Fitting a nanobody to a TetR family regulator

This site on a bacterial TetR family transcriptional regulator poses a mixed chemical problem. Aromatic and methionine side chains on its helices sit beside acidic residues and the exposed backbone of a loop. A binder has to cover the oily surfaces while finding partners for any polar groups it takes away from water.

The target: MGETRAAASAASKPARARNRRGEGGRLREDIIAAAVELLDETGDERAITLRSVARRVGIAAPSIYPHFPDQPAIMLAVVRREFAELERMLLSAVERAGDDPRERLFAICDTYLAFAQSHPERYRTMFGGLWMPNLGDSSLTETDLSTLGSETMGVLVDALGACVAAGQAASTDPFADAVALWLGLHGLAHQRAVTRAFPWPDDIADRVITALAHLNDA

The starting nanobody: QVQLQESGGGLVQAGGSLRLSCTTSGFTFILYNNSWFRQAPGEEREFVGAISAYGGSTYYADSVKGRFTISRDNAKNTFYLQMNSLKTEDTAVYYCAAFLVSMALARVTQYWGQGTQVTVSS

Modelled complex:
Amino acid sequence: MGETRAAASAASKPARARNRRGEGGRLREDIIAAAVELLDETGDERAITLRSVARRVGIAAPSIYPHFPDQPAIMLAVVRREFAELERMLLSAVERAGDDPRERLFAICDTYLAFAQSHPERYRTMFGGLWMPNLGDSSLTETDLSTLGSETMGVLVDALGACVAAGQAASTDPFADAVALWLGLHGLAHQRAVTRAFPWPDDIADRVITALAHLNDA
Amino acid sequence: QVQLQESGGGLVQAGGSLRLSCTTSGFTFILYNNSWFRQAPGEEREFVGAISAYGGSTYYADSVKGRFTISRDNAKNTFYLQMNSLKTEDTAVYYCAAFLVSMALARVTQYWGQGTQVTVSS
């Protein structure tokens, strides 16, 4: 009890234990995790600063610079993690939906809308753009910003393309129609969050999906 | 400095084969979805097929399904259209394209080649 407890206490704060390999990788992940916690608690990306993150991790603020040169770099890493989590959720929904491309497409779209409803602050951070600096005012590049969510979008593209290949969708350009479908889902997700009292039709999501994916009658 | 350049077009007899290449530079190739379009004289541009950046899934218009195959070579930043069992109605200018969607920016980045002529004689 005492020795294990004392050792755990000694290892818990002011100095972080260093493992033999991956010490920089572990600290980087701890910084990102602290930023995510701060975002979840406050709902405001402006609460995430090098100082506040360093305090949460239990390190000196200068220790952040080898990993993140500025606050927008931390936010980029947070948003990348959120998109990776969304992608993982969508792929899991595809696996659970079985082999029917139509059912897979609905599973993806329903999971996307459920994510937005369950995690409105994360959704707003991922899609709202408020954390994004002007190019040239930070360490971030055009490429850093233009690739956000591309893998997540790829899940939707593949699912619509599979519907087309199966004769279930009449799309003549599955990439363009997947973008249109995503914009419809995004509009619905956003509008539901800001217009809570509106009596949405029970089938509004099905209507959006069917129309924008060009789904044939079942 | 983004460039997409088609090559491999030309004249071929019906029933023959051609392989088109699209060599790219000036962007991070592995992140982009790749596609082929074609346009016959007096007609609208039509989708031929695509290959996904993630997973490598391929999709084809009904008119070419089973005859055309798209592939990519990430080491050469190049993607291909293998066209078999060509028909006179496959005569068109063929365009390669690359697409990336940023969900966070609500933006599609797309690049197009200049086109290469394919003529299928009877």

Every structure and effect described here is computed by a model, not measured. Numbering runs sequentially along each chain, without an antibody scheme.

At the start, the nanobody's third binding loop, CDR3, lies against target F83, M153 and W182. CDR2 meets target D158, and CDR1 touches target T147 and F175. Each mutant is built on the best nanobody so far, the incumbent, and compared with it. Substitutions carry forward only when a mutant takes its place.

1. S52→D/A104→V is predicted to weaken binding sharply. In the incumbent, S52 in CDR2 hydrogen-bonds to target D158, and A104 in CDR3 rests against target F83 and L148. The mutant cannot be placed reliably. Aspartate may repel the neighboring acid, or valine may crowd the alanine's space.

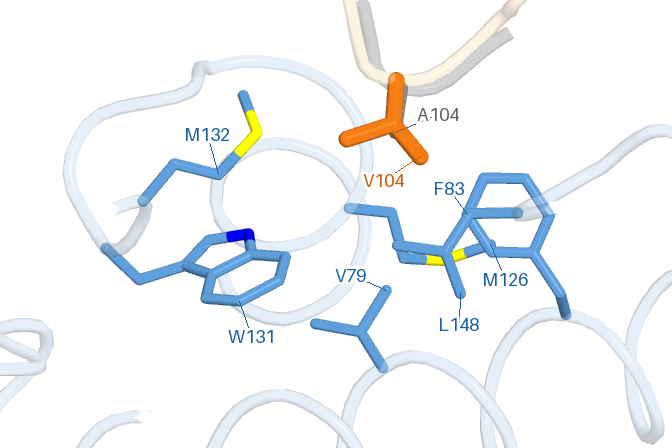
Binder A104→V near target F83, M126 and L148, with the old side chain gray, the new one orange and target residues blue. These views use one predicted model apiece and draw its polar contacts as dashes; some don't hold up in repeat predictions, and the text doesn't count them.

2. N33→P/V101→I scores far below the incumbent. Proline keeps CDR1's contact with target F175, while isoleucine in CDR3 stays against target M153 and adds backbone hydrogen bonding to S150. Elsewhere, binder Y32 reaches target G154, but contacts with target T147, T172 and the D158 backbone disappear. Local additions may not repay a disturbed fit.

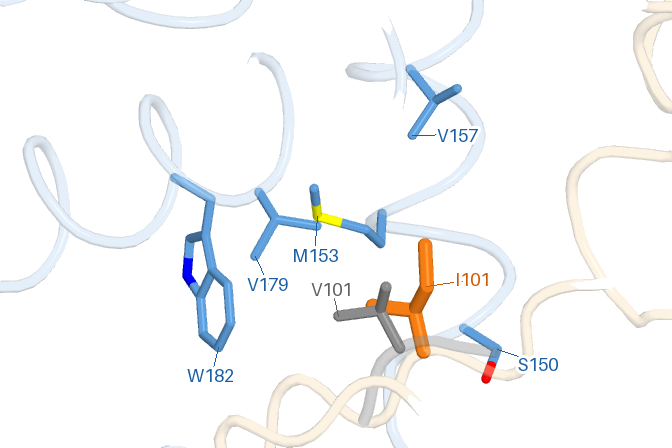
Binder V101→I beside target S150, M153 and W182.

3. V101→L/M103→W brings a large predicted loss. M103 in CDR3 ordinarily nestles among target F83, F127, G149, T152, M153 and W182, its backbone bonded to that of target L148. Binder V101 also touches M153. No dependable complex emerges, perhaps because rigid, bulky tryptophan cannot follow methionine into this pocket.

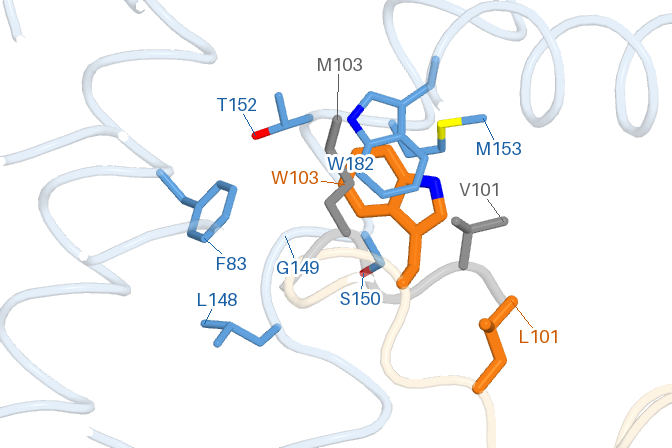
Binder V101→L/M103→W among target F83, M153 and W182.

4. L31→K/Y59→K is computed to be strongly unfavorable. L31 in CDR1 lies against target T147, while Y59 in CDR2 hydrogen-bonds to target D158 and covers G161. Lysine might seem a natural partner for an acidic surface, but this mutant has no convincing docked arrangement. Opposite charge alone appears insufficient.

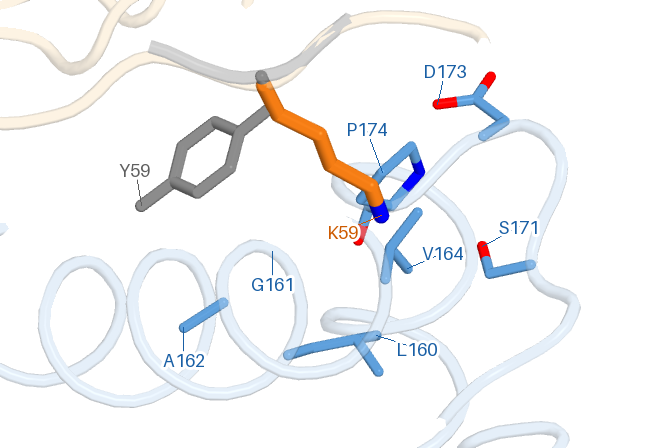
Binder Y59→K, laid onto the earlier design's pose, near target G161, V164 and P174.

5. N34→D/S102→L is predicted to weaken binding greatly. N34 in CDR1 only grazes target F175, whereas S102 in CDR3 hydrogen-bonds to the backbone of target L145. The mutant's placement is uncertain. Leucine's side chain cannot supply that bond, though the new charge at 34 could also be costly.

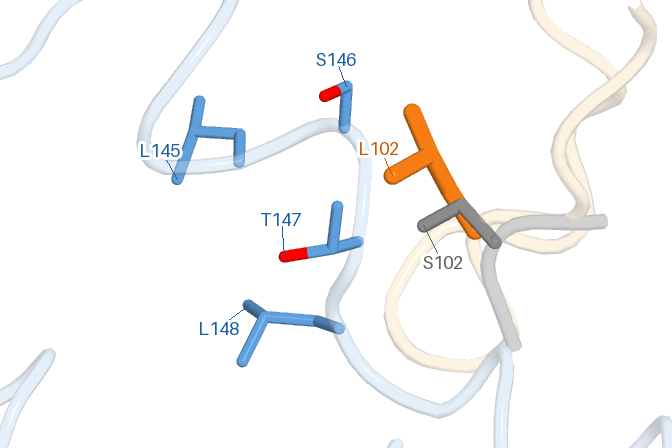
Binder S102→L beside target L145, S146 and L148.

6. M103→T/A106→I scores below the incumbent. Threonine retains target M153, W182 and the backbone bond to L148, but gives up F83, F127, G149 and T152. Isoleucine, also in CDR3, turns a glancing contact with target W182 into a fuller one. That apparently cannot compensate for a partly emptied pocket.

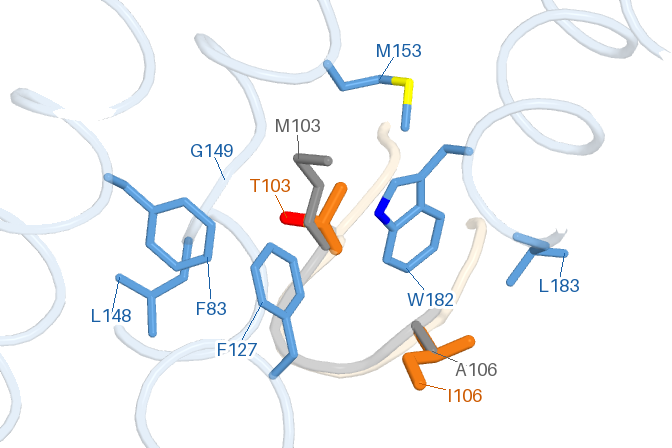
Binder M103→T/A106→I with target F83, F127 and W182.

7. Y59→T/S102→N is predicted to strengthen binding and becomes the incumbent. Threonine trades tyrosine's hydrogen bonding with target D158 for packing against V164 and P174. Asparagine keeps the bond to target L145's backbone and reaches that of S146. Binder S57 now bonds to D158 through its backbone, and binder L31 and V101 reach target E151 and W182, respectively. Either substitution could drive the gain.

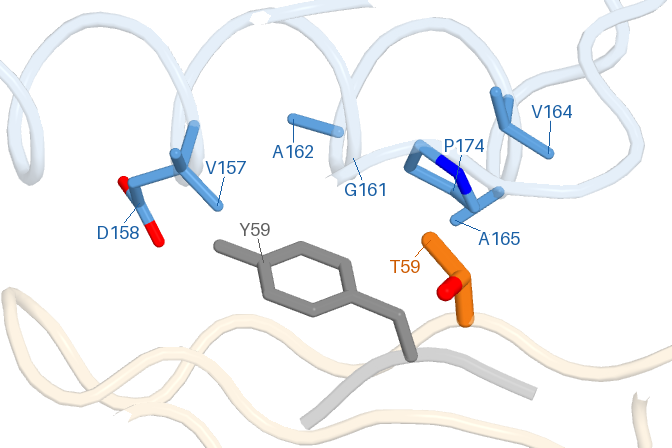
Binder Y59→T near target D158, V164 and P174.

8. V101→I/N102→R produces a steep predicted loss. The incumbent's valine fits against target M153, F175 and W182, and its asparagine bonds to the target loop's backbone. The mutant's contacts cannot be trusted. Arginine donates hydrogen bonds too, but may be too long to make these ones.

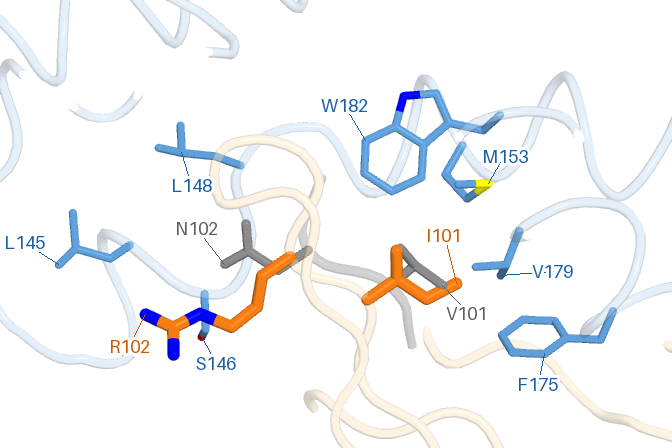
Binder V101→I/N102→R with target L145, S146, M153 and W182.

9. M103→L/L105→I scores far below the incumbent. Both CDR3 positions stay hydrophobic, yet no reliable complex results. Methionine had filled the pocket, while L105 had leaned on target M132. Adding or moving a branch in a side chain may be enough to spoil the fit.

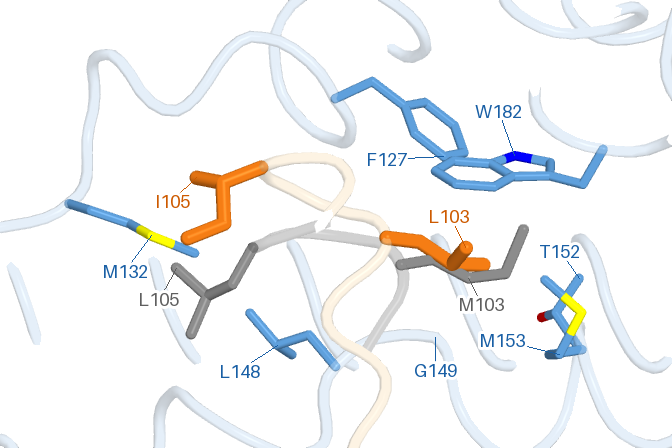
Binder M103→L/L105→I near target F127, M132 and W182.

10. T59→S/M103→L is computed to be highly unfavorable. Leucine keeps methionine's partners, so contacts at 103 do not explain the result. Serine loses target V164 and P174 and merely brushes G161 and A162. Binder S57 also loses its bond to target D158, although binder Y54 gains target E151. Threonine's methyl group may be useful here.

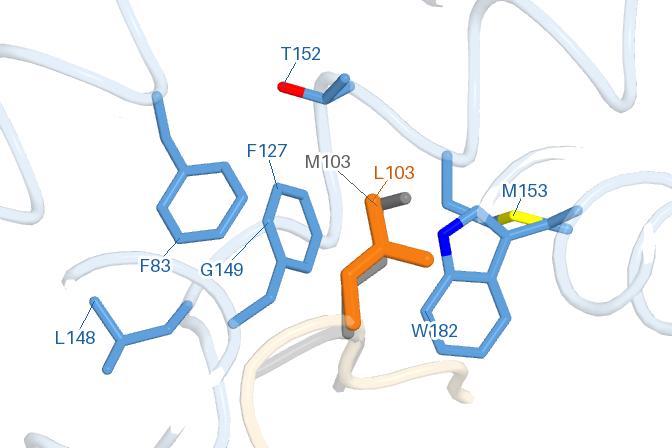
Binder M103→L among target F83, F127, M153 and W182.

11. S52→D/Y54→F is predicted to weaken binding substantially. These CDR2 substitutions remove hydroxyls from residues that hydrogen-bond to target acids, S52 to D158 and Y54 to E87. The new arrangement is unresolved, but phenylalanine cannot replace such a bond, and aspartate again risks charge repulsion.

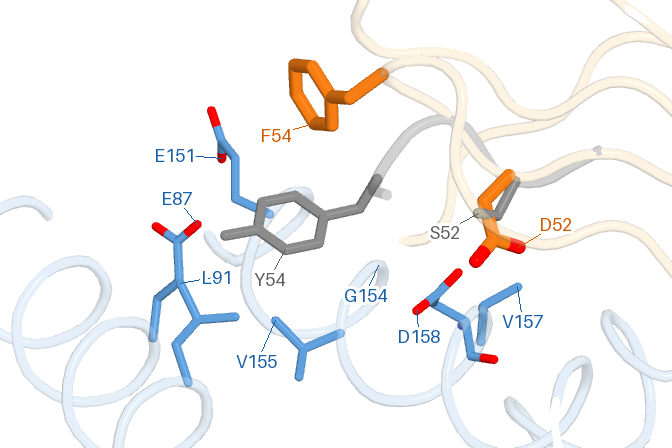
Binder S52→D/Y54→F, laid onto the earlier design's pose, near target E87 and D158.

12. S52→G/V101→I is a predicted loss. Glycine gives up the hydrogen bond to target D158, and binder Y54 and S57 lose theirs to target E87 and D158. Isoleucine exchanges target W182 for V179 and adds a backbone bond to S150. The loosened CDR2 network is a plausible cause.

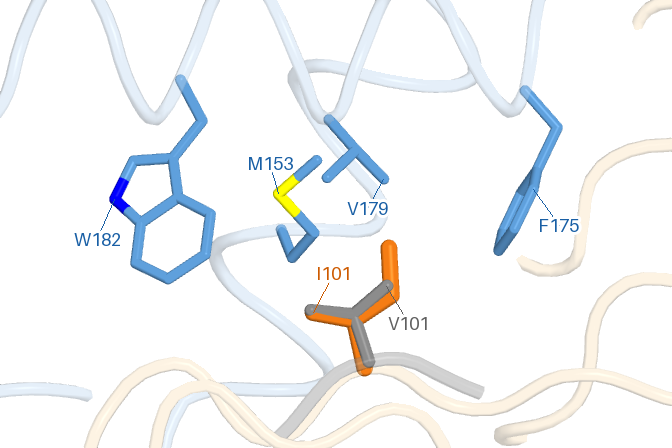
Binder V101→I with target M153, F175, V179 and W182.

13. T59→L/M103→L scores far below the incumbent. With no credible placement, it is unclear what becomes of the contacts with target V164 and P174 or with the pocket. Leucine at 103 has now accompanied large losses with three different partners, which casts suspicion on it without isolating it.

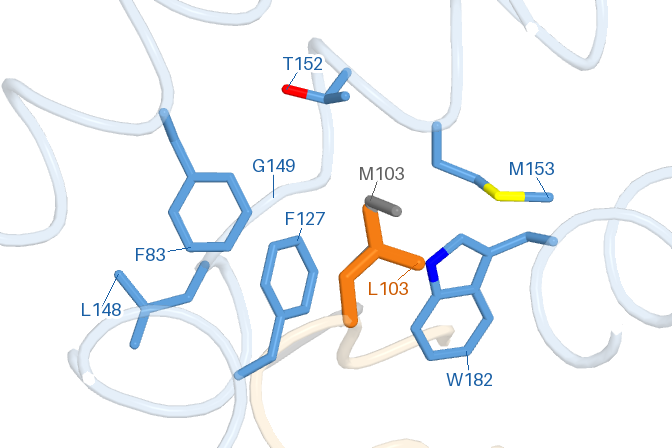
Binder M103→L near target F83, L148 and T152.

14. T59→M/N102→L is computed to be very unfavorable. A longer side chain replaces the threonine against target V164 and P174, and a nonpolar one replaces the amide facing target L145 and S146. No reliable structure results. As in mutant 5, leucine at 102 may leave the target's backbone without a partner.

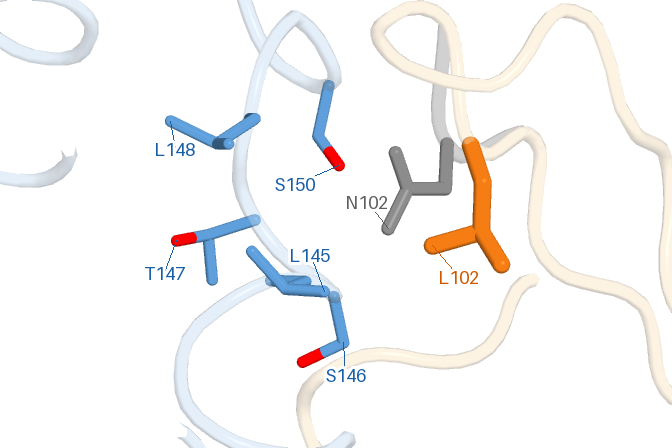
Binder N102→L beside target L145, S146 and L148.

15. G55→K/S57→N yields a predicted gain, and both CDR2 substitutions carry forward. Serine had bonded to target D158 through its backbone, whereas asparagine both bonds to it and packs against it. Position 55 goes from skimming D158 to skimming target L91, with no salt bridge. Other packing shifts, with binder F37 gaining target D173 and binder T59 losing target P174. The contacts point toward asparagine, though lysine's charge may contribute.

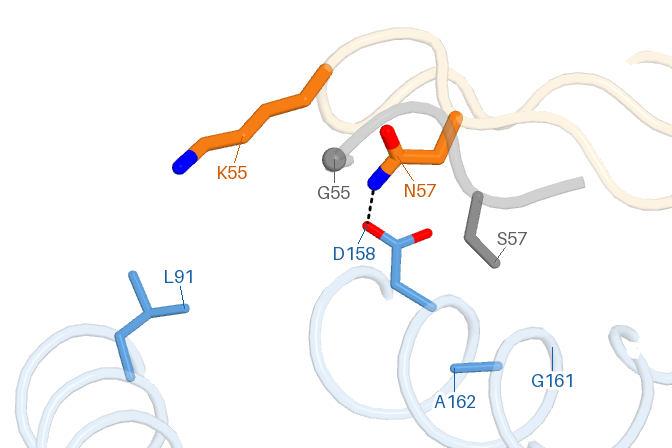
Binder G55→K/S57→N near target L91 and D158.

16. S52→H/A104→G is predicted to weaken binding severely. Serine only lightly touches target D158 in this incumbent, and histidine settles against target V157. Glycine loses alanine's close fit to target F83 and L148, while binder F37 leaves target D173. Removing the methyl may open a gap and loosen CDR3, and histidine may be too bulky.

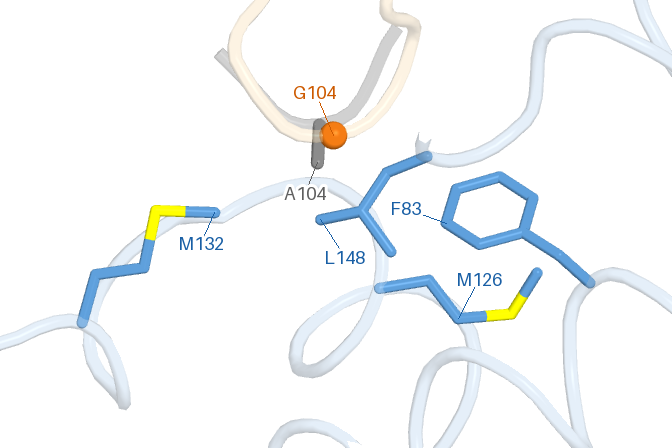
Binder A104→G with target F83, M126, M132 and L148.

17. L31→N/F99→M scores above the incumbent and replaces it. Asparagine keeps leucine's contact with target T147. Methionine, at the start of CDR3, retains target F175 and also reaches A176. Its flexible chain may follow this helix better than a rigid ring, although the two substitutions are not tested separately.

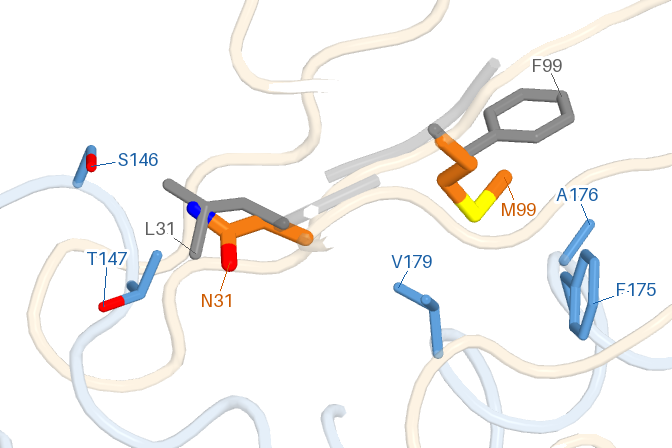
Binder L31→N/F99→M near target T147, F175 and A176.

18. V101→K/A104→I gives a large predicted loss. The incumbent's valine sits against target M153, V179 and W182, and its alanine against target F83 and L148. The mutant cannot be positioned with confidence. Lysine would probably bury a charge among oily groups, and isoleucine may overfill the alanine's space.

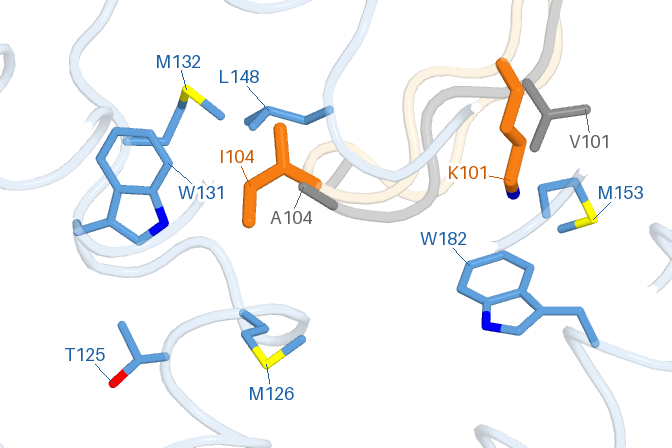
Binder V101→K/A104→I among target M132, L148, M153 and W182.

The best design overall is mutant 17, which carries L31→N/G55→K/S57→N/Y59→T/F99→M/S102→N and scores far above the starting nanobody.

Its sequence: QVQLQESGGGLVQAGGSLRLSCTTSGFTFINYNNSWFRQAPGEEREFVGAISAYKGNTTYADSVKGRFTISRDNAKNTFYLQMNSLKTEDTAVYYCAAMLVNMALARVTQYWGQGTQVTVSS

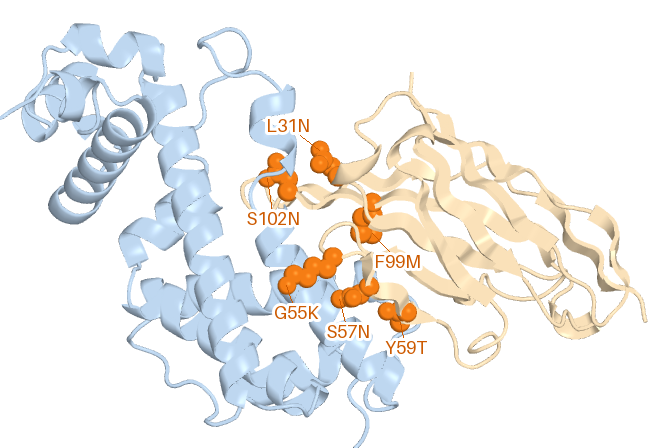
The final complex, with the target pale blue, the binder pale orange and side chains that differ from the start as orange spheres.

For this target, the predictions favor a closely fitted hydrophobic CDR3, though paired substitutions make each preference an inference. Binder M103 fills the pocket lined by target F83, F127, M153 and W182, flanked by compact binder residues V101 and A104. Methionine at 99 covers target F175 and A176, while threonine at 59 in CDR2 suits the surface around target V164.

Around that core, the predictions favor neutral hydrogen-bond donors: asparagine at 102 for the backbone of target L145, serine at 52 and asparagine at 57 for target D158, and tyrosine at 54 for target E87. They argue against an acid at 52, leucine or arginine at 102, a larger or charged side chain at 101, a change of size at 104, and shorter, branched or bulkier replacements for methionine at 103.